Scientist: The target is an N-acetyltransferase, possibly just one domain of it, and the binder is a 91-residue miniprotein.

The target sequence is: MSEFPTLIGQRIKLRPLELSDASLLVEAAADGELWNLPFTVVPSAQTVNDYIQHALNGRQAGTILPFVTVDIESGEVIGCTRFWKIDMKNRKLEIGSTWLAARWQRTWANTEAKFLMLQYAFETLDCVRVQFTTDVINEKSRRAILRLGAKQEGIVRHERIMLDGRKRDSVRFSIIDDEWPEIRATLAALLAGRR

The starting binder is: GKEVLRRVVKNLKEYEKTKNEEYLKKVLRAFGFSDDEDSFEDIMYLSRIAHEFAAARKEGDSEEELYEILVSILKKLGLYYVLNILEESYR

In silico complex, binder last:
């Protein structure tokens, strides 16, 4: 796999992040001033170039596949998501660093993005494991991950000391290859019939 | 004394000049943190600090003036743990 694909769904697509996306990302993040969120890294005008360059450095190293989420109908850039912690020797990776402009957060966009990424990970990259990690106190993220059909593996207590000094507990979730066919059918049905 | 301040200032200035994130990682290490894949959020906070530091500082600022700039930024961002590290070293 020498190139990033564009993952095309019915309503959104995920395409490779590029340095030229800087202004579009800032515009999307301004809807809700998302750079103020406590758990999610979201670029601002001040940080967007560093945000993109960090992702592209990971792409060059083979550890990150960073996507931009695009609304197909309008062509609007509406957020970001990524594969990261890519370990193809063990056929596993993590999905994370996901954010959407505020008006898109209450839509099917997040579910379709996860469907496309899970499908690519299991069916094209032949992964045996896709993992998710979030802060224990991030209830919204925990519920969203569980709605995908992911299983909670546990809580890593005091995994990190944050720059503000808080000792972060992290919740680990996963989906494995054996589970994907049933999860795929459930998510596909949900997307086909729901809003 | 003052080792943390000097390392932070040196690397923030090199970042300002080069825009190379390796200098942000050096700032992170100067505060005693690991820099690994999980440091993404920390690196983005340091990007914000670097921008504000560059905007606030002037050529010829004294070490004490640079210290006060950093203290102000860290307080504004609520980063009291690293502020304490900076203050203890500065004493």
């Amino acid at each position: 796999m020498s190139e990033f694909p564009t993952l095309i769904g019915q309503r959104i697509k995920l395409r490779p992040l590029e340095l030229s996306d800087a202004s579009l990302l800032v515009e999307a993040a301004a809807d809700g001033e998302l750079w103020n969120l406590p758990f999610t890294v979201v670029p601002s005008a001040q940080t967007v170039n560093d945000y993109i360059q960090h992702a592209l450095n990971g792409r060059q190293a083979g550890t990150i596949l960073p996507f931009v989420t695009v609304d197909i109908e309008s062509g609007e850039v509406i957020g970001c998501t990524r594969f990261w912690k890519i370990d193809m020797k063990n056929r596993k990776l993590e999905i994370g660093s996901t954010w959407l402009a505020a008006r898109w957060q209450r839509t099917w966009a997040n579910t379709e993005a996860k469907f496309l990424m899970l499908q690519y990970a299991f069916e094209t990259l032949d992964c045996v494991r896709v993992q998710f990690t979030t802060d224990v106190i991030n209830e919204k993220s925990r519920r969203a991950i569980l709605r995908l059909g992911a299983k909670q593996e546990g809580i890593v207590r005091h995994e990190r000391i944050m720059l503000d000094g808080r000792k972060r507990d992290s919740v680990r979730f996963s989906i494995i290859d054996d589970e994907w066919p049933e999860i795929r059918a459930t998510l596909a049905a949900l997307l086909a019939g729901r809003r | 004394g003052k080792e943390v301040l000097r390392r932070v200032v040196k690397n923030l200035k090199e970042y300002e000049k080069t825009k190379n994130e390796e200098y942000l990682k050096k700032v992170l290490r100067a505060f005693g943190f690991s820099d690994d894949e999980d440091s993404f959020e920390d690196i983005m906070y340091l990007s914000r600090i670097a921008h504000e530091f560059a905007a606030a500082r002037k050529e010829g600022d004294s070490e004490e003036e640079l210290y006060e700039i950093l203290v102000s930024i860290l307080k504004k961002l609520g980063l009291y743990y690293v502020l304490n590290i900076l203050e203890e070293s500065y004493r």

Where is the site?

Colleague: It spans the target's helix from Q46 to N57, nearby V41, R82, W84 and K85, and a strand and loop from E159 to R168. All structures and binding effects here are computed, not measured.

Scientist: Take binder edits F33->I/M44->L. Loop residue F33 touches target I161, M162 and L163; helical M44 touches target V41, D50 and Y51. Which way would binding move?

Colleague: Sharply downward, the predictions say. L44 adds target T47, but I33 keeps only L163. The smaller, branched isoleucine may cover that hydrophobic stretch poorly, though either edit could be responsible. The starting design remains the current lead.

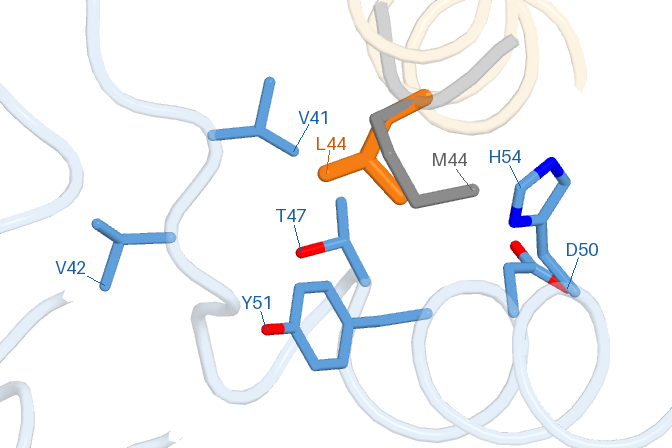
M44->L near target V41, D50 and Y51, with the old side chain gray, the new one orange and target residues blue. Each close-up shows one of several predicted models, with close polar atoms joined by dashes; the text goes by what most predictions agree on, which may be fewer bonds.

Scientist: Should I prioritize D42->Q? This helical aspartate forms a salt bridge with target R160 and touches L163.

Colleague: Yes, predicted binding rises, and this becomes the current lead. Q42 gives up the bridge but keeps L163, while binder E41 pairs with target R168. A neutral residue may ease charge crowding in this acidic part of the binder.

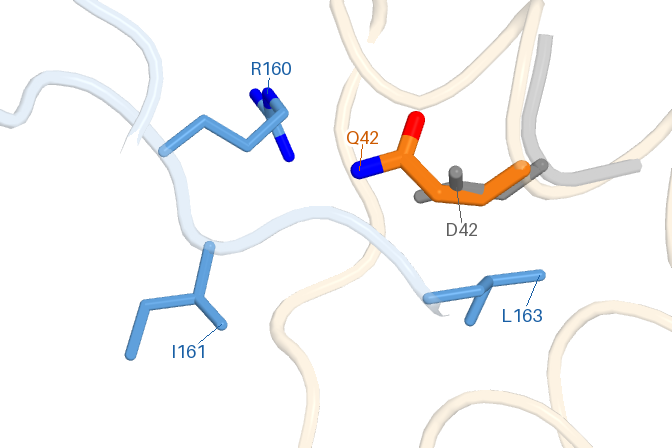
D42->Q near target R160, I161 and L163.

Scientist: Is binding better with L79->Y/Y80->P? Loop residue L79 rests against target L163 and D164; helical Y80 has no steady contact.

Colleague: No, it is predicted to be worse, so both are dropped. Y79 keeps only L163, and P80 grazes D164. Proline restricts the backbone and might disturb the helix, but the edits aren't separated.

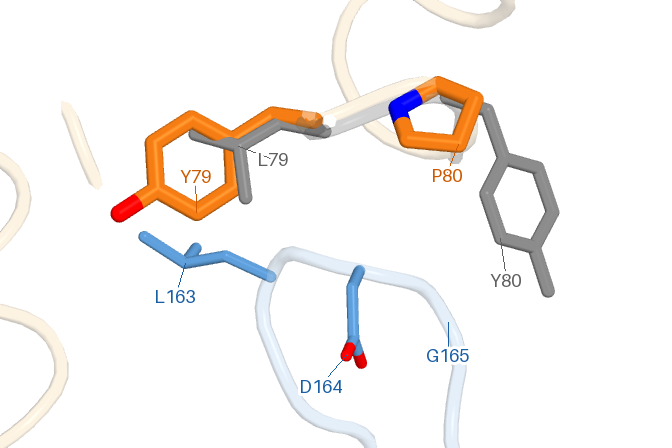
L79->Y/Y80->P near target L163, D164 and G165.

Scientist: Suppose the current lead acquires Y45->Q/R48->Q, both helical. Y45 touches target L163, and R48 brushes Q46 and T47. Where does binding go?

Colleague: Upward, most likely, and both carry forward. The glutamines keep those contacts, and Q48 also grazes target S44. Binder L46 now meets target L163, and binder V82 forms a backbone hydrogen bond with it. Slimmer side chains may let the helix settle closer.

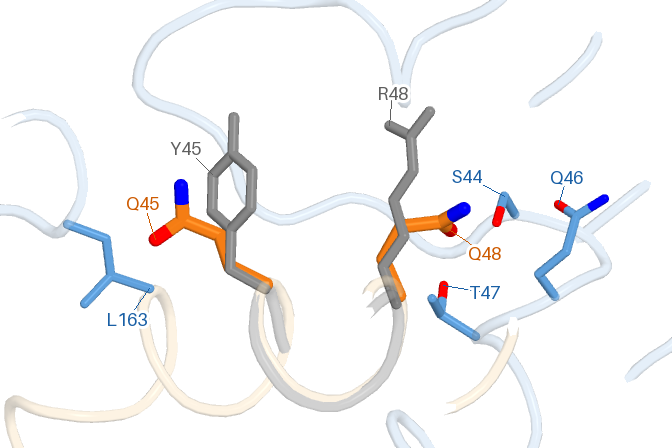
Y45->Q/R48->Q near target S44, Q46, T47 and L163.

Scientist: Does F33->L/L79->Y deserve priority? F33 now lies against target I161 and L163, and L79 against L163 and D164.

Colleague: Yes, modelled binding improves, making this the current lead. L33 only brushes its partners, and Y79 keeps just L163, so the contacts don't explain the gain. Y79 is evidently acceptable here, which casts suspicion on the earlier proline.

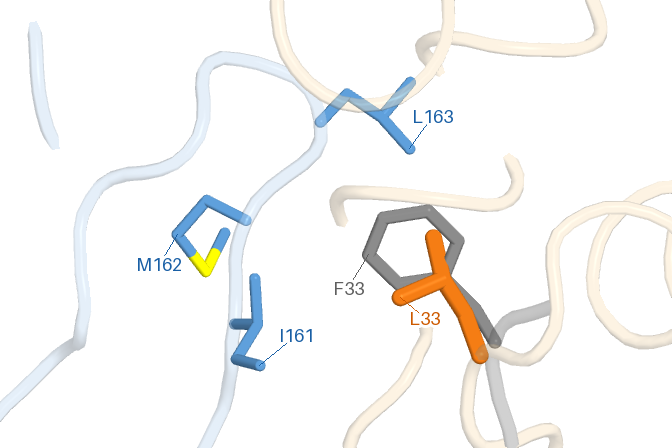
F33->L near target I161, M162 and L163.

Scientist: Would E37->M/V82->N bind better? Loop residue E37 touches target K85; helical V82 has side-chain contact and that backbone bond with L163.

Colleague: No, far worse in the predictions, so neither stays. M37 adds target T63, but N82 loses the bond and hardly reaches L163. A polar amide probably suits that leucine poorly, though methionine may contribute.

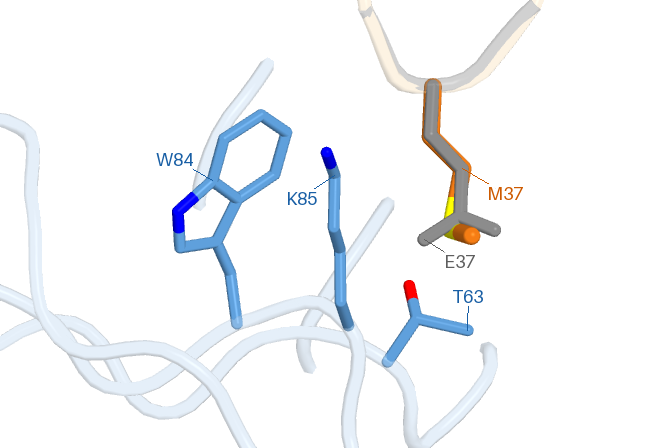
E37->M near target T63, W84 and K85.

Scientist: If E37, beside target K85, changes alone as E37->V, which way does binding move?

Colleague: Probably nowhere, and the current lead stands. V37 touches target W84 and K85. The charge seems dispensable, which points toward N82 in the previous design without clearing methionine.

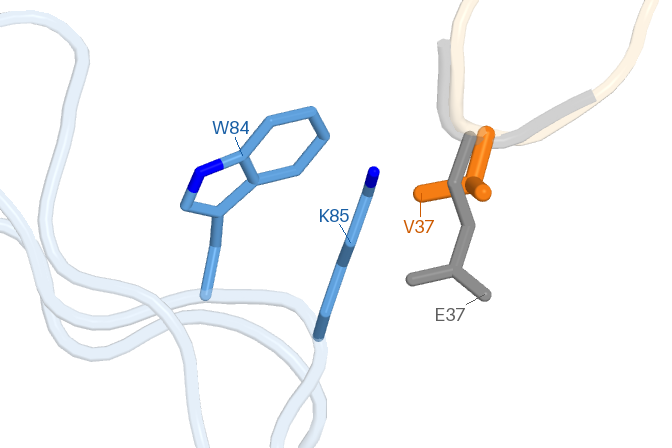
E37->V near target W84 and K85.

Scientist: Should I favor D36->E/Q42->E? Loop residue D36 bridges to target R160, and Q42 now contacts R160, M162 and L163.

Colleague: No, expected binding falls, so we leave both out. E42 gains a salt bridge to R160, but E36 has no steady contact, and binder S39 loses its hydrogen bond to R160. The longer acid at 36 may fit badly, or charge at 42 may be unwelcome.

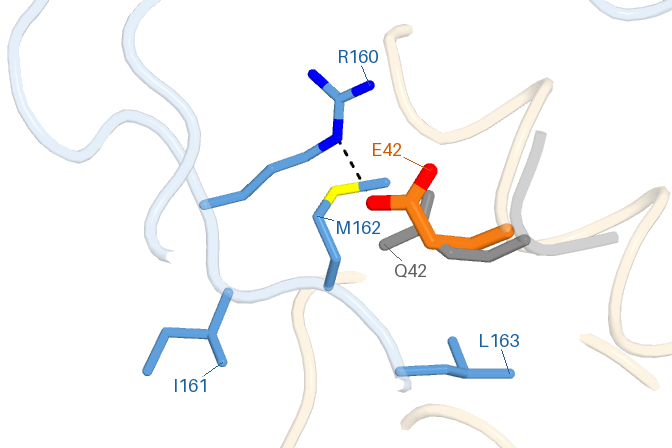
Q42->E near target R160, M162 and L163.

Scientist: Does D36->E/G78->T improve binding? D36 has that bridge to target R160, and loop residue G78 skims D164.

Colleague: No, the computed result is far worse, and both are discarded. E36 and binder S39 again lose target R160, while T78 still skims D164. Threonine may also strain a turn that needs glycine's flexibility, but neither edit is isolated.

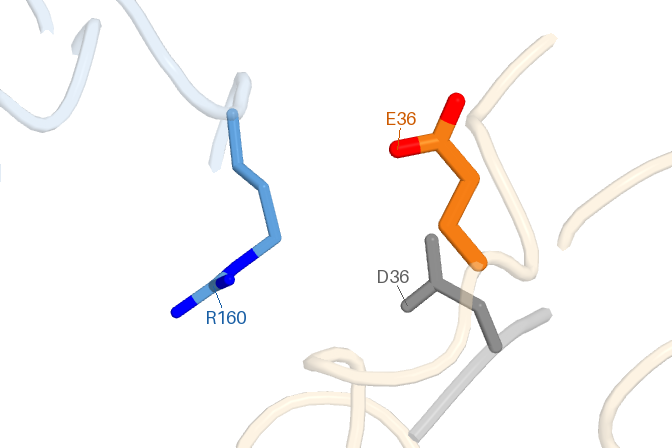
D36->E near target R160.

Scientist: Imagine Q42->A, trimming the side chain that meets target R160, M162 and L163. What happens to binding?

Colleague: It most likely stays flat, so Q42 remains. A42 only grazes L163. Glutamine's earlier gain therefore probably owes more to removing aspartate than to its own contacts.

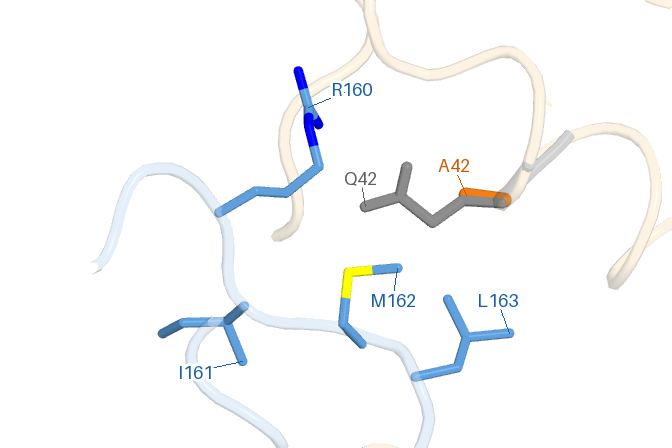
Q42->A near target R160, M162 and L163.

Scientist: Is Y80->S worth prioritizing? Y80 now lightly touches target L163 and D164.

Colleague: Not particularly; predicted binding is about unchanged, and we keep Y80. S80 hydrogen-bonds to the backbone of D164, perhaps merely replacing a bond to water. The ring appears unnecessary.

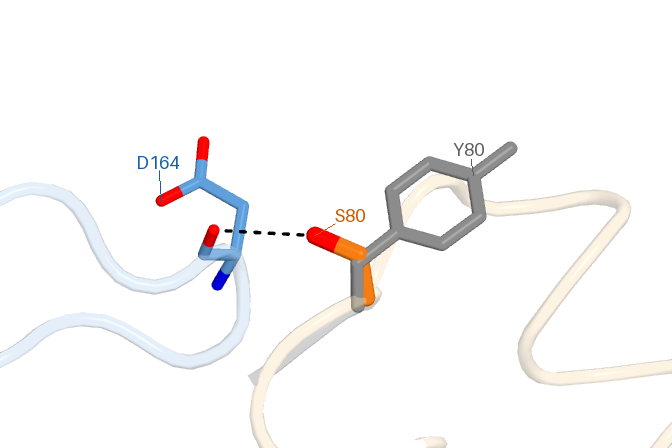
Y80->S near target D164.

Scientist: Does the binder do better with H51->L? Helical H51 touches target Q46 and hydrogen-bonds to it.

Colleague: No, about the same in the models, so H51 stays. L51 keeps the contact without the bond, while binder K19 pairs with target D50. That bond may matter little, or the new pair may compensate.

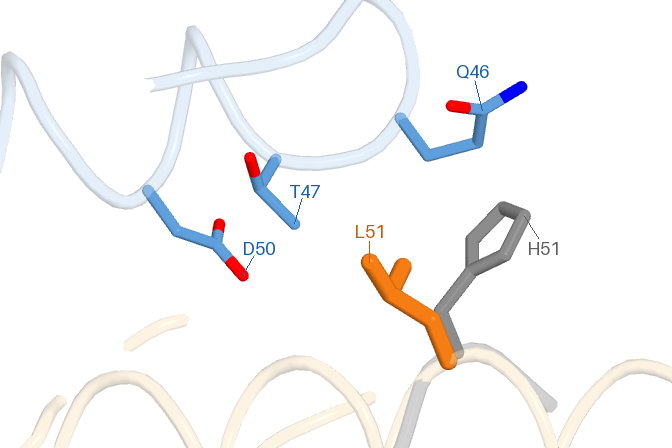
H51->L near target Q46, T47 and D50.

Scientist: Say the current lead takes E21->A/L33->I. Helical E21 leans on target H54 with a hydrogen bond; L33 brushes I161 and L163. Which direction then?

Colleague: Downward, most likely, so neither is adopted. A21 has no steady contact, binder M44 also loses target H54, and I33 only grazes L163. Alanine presumably cannot reach the histidine, though isoleucine at 33 again accompanies a decline.

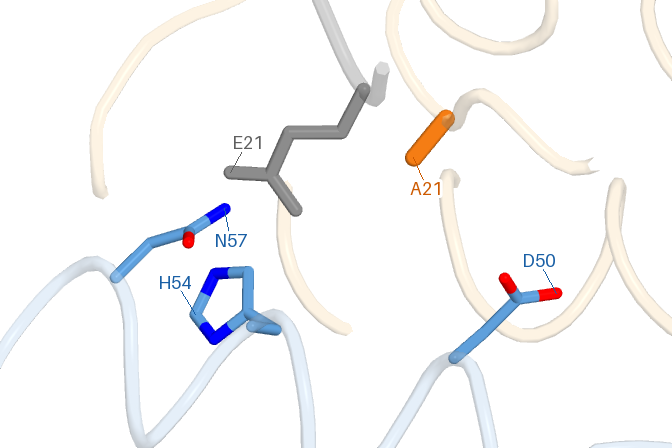
E21->A near target D50, H54 and N57.

Scientist: Should F40->Y/Q42->F be a priority? Helical F40 nestles among target V41, Y51, H54 and R82; Q42 meets R160, M162 and L163.

Colleague: No, modelled binding drops, and the current lead holds. Y40 loses Y51 and R82. F42 keeps its partners, but binder S39 loses target R160. The added hydroxyl may not fit the pocket, or the new ring may crowd the arginine.

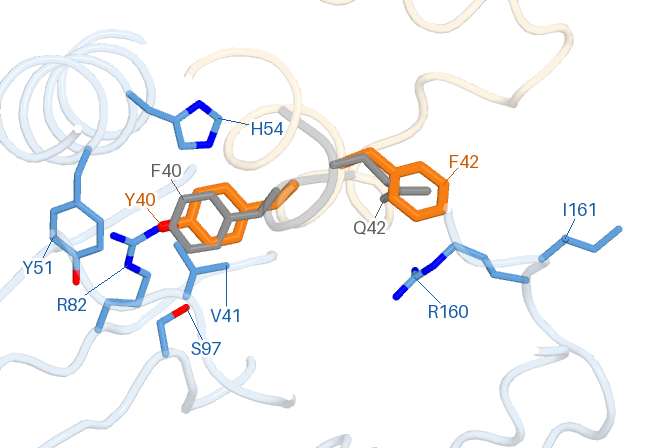
F40->Y/Q42->F near target V41, Y51, H54, R82 and R160.

Scientist: Is binding stronger with D38->H/Q42->R? Loop residue D38 bridges target K85 and R160 and makes a backbone bond to R160, though it lies near acidic E159. Q42 sits against R160, M162 and L163.

Colleague: No, it is predicted to be weaker, so both are set aside. H38 hydrogen-bonds to K85 without either salt bridge, and R42 bonds to the backbone of I161. Binder D36 and S39 lose target R160, and binder V82 loses its backbone bond. Removing an acid while adding a base probably disrupts this positive patch.

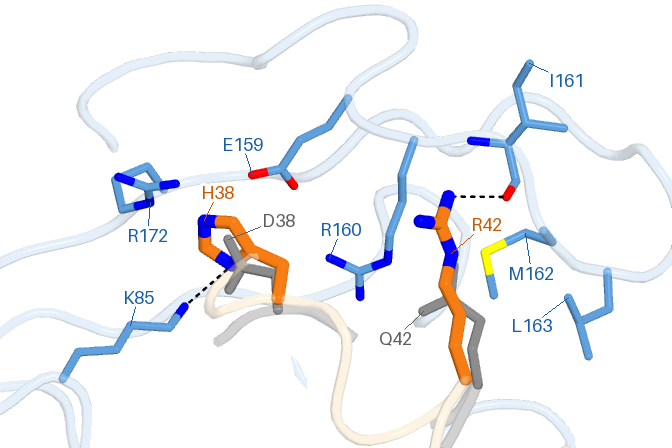
D38->H/Q42->R near target K85, E159, R160 and I161.

Scientist: Which design is best overall?

Colleague: The one carrying F33->L/D42->Q/Y45->Q/R48->Q/L79->Y. It is predicted to bind far better than the start, with a confidently modelled interface.

Its sequence is: GKEVLRRVVKNLKEYEKTKNEEYLKKVLRAFGLSDDEDSFEQIMQLSQIAHEFAAARKEGDSEEELYEILVSILKKLGYYYVLNILEESYR

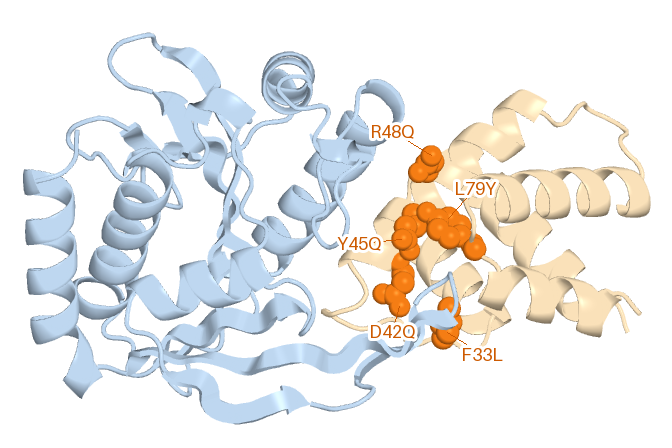
The final complex, with the target pale blue, the binder pale orange and changed side chains as orange spheres.

Scientist: So what does this target want from a binder?

Colleague: The predictions favor short acids at binder positions 36 and 38, which join S39 around target R160, with D38 also reaching K85. They favor binder F40 and M44 against target V41, Y51 and H54, with binder E21 bonding to H54, and binder Y15 and S47 to D50. Target L163 suits a largely hydrophobic surround of binder L46, Y79 and V82, plus backbone bonds from binder Y81 and V82.

Elsewhere on the binder, they favor leucine at 33 alongside that tyrosine, glutamine or alanine at 42, and glutamines at 45 and 48. Positions 37, 51 and 80 tolerate some change. They discourage charge or a bulky ring at 42, isoleucine at 33, proline at 80, asparagine at 82, and replacing E21, D36, D38, F40 or G78, although most of those warnings rest on paired edits.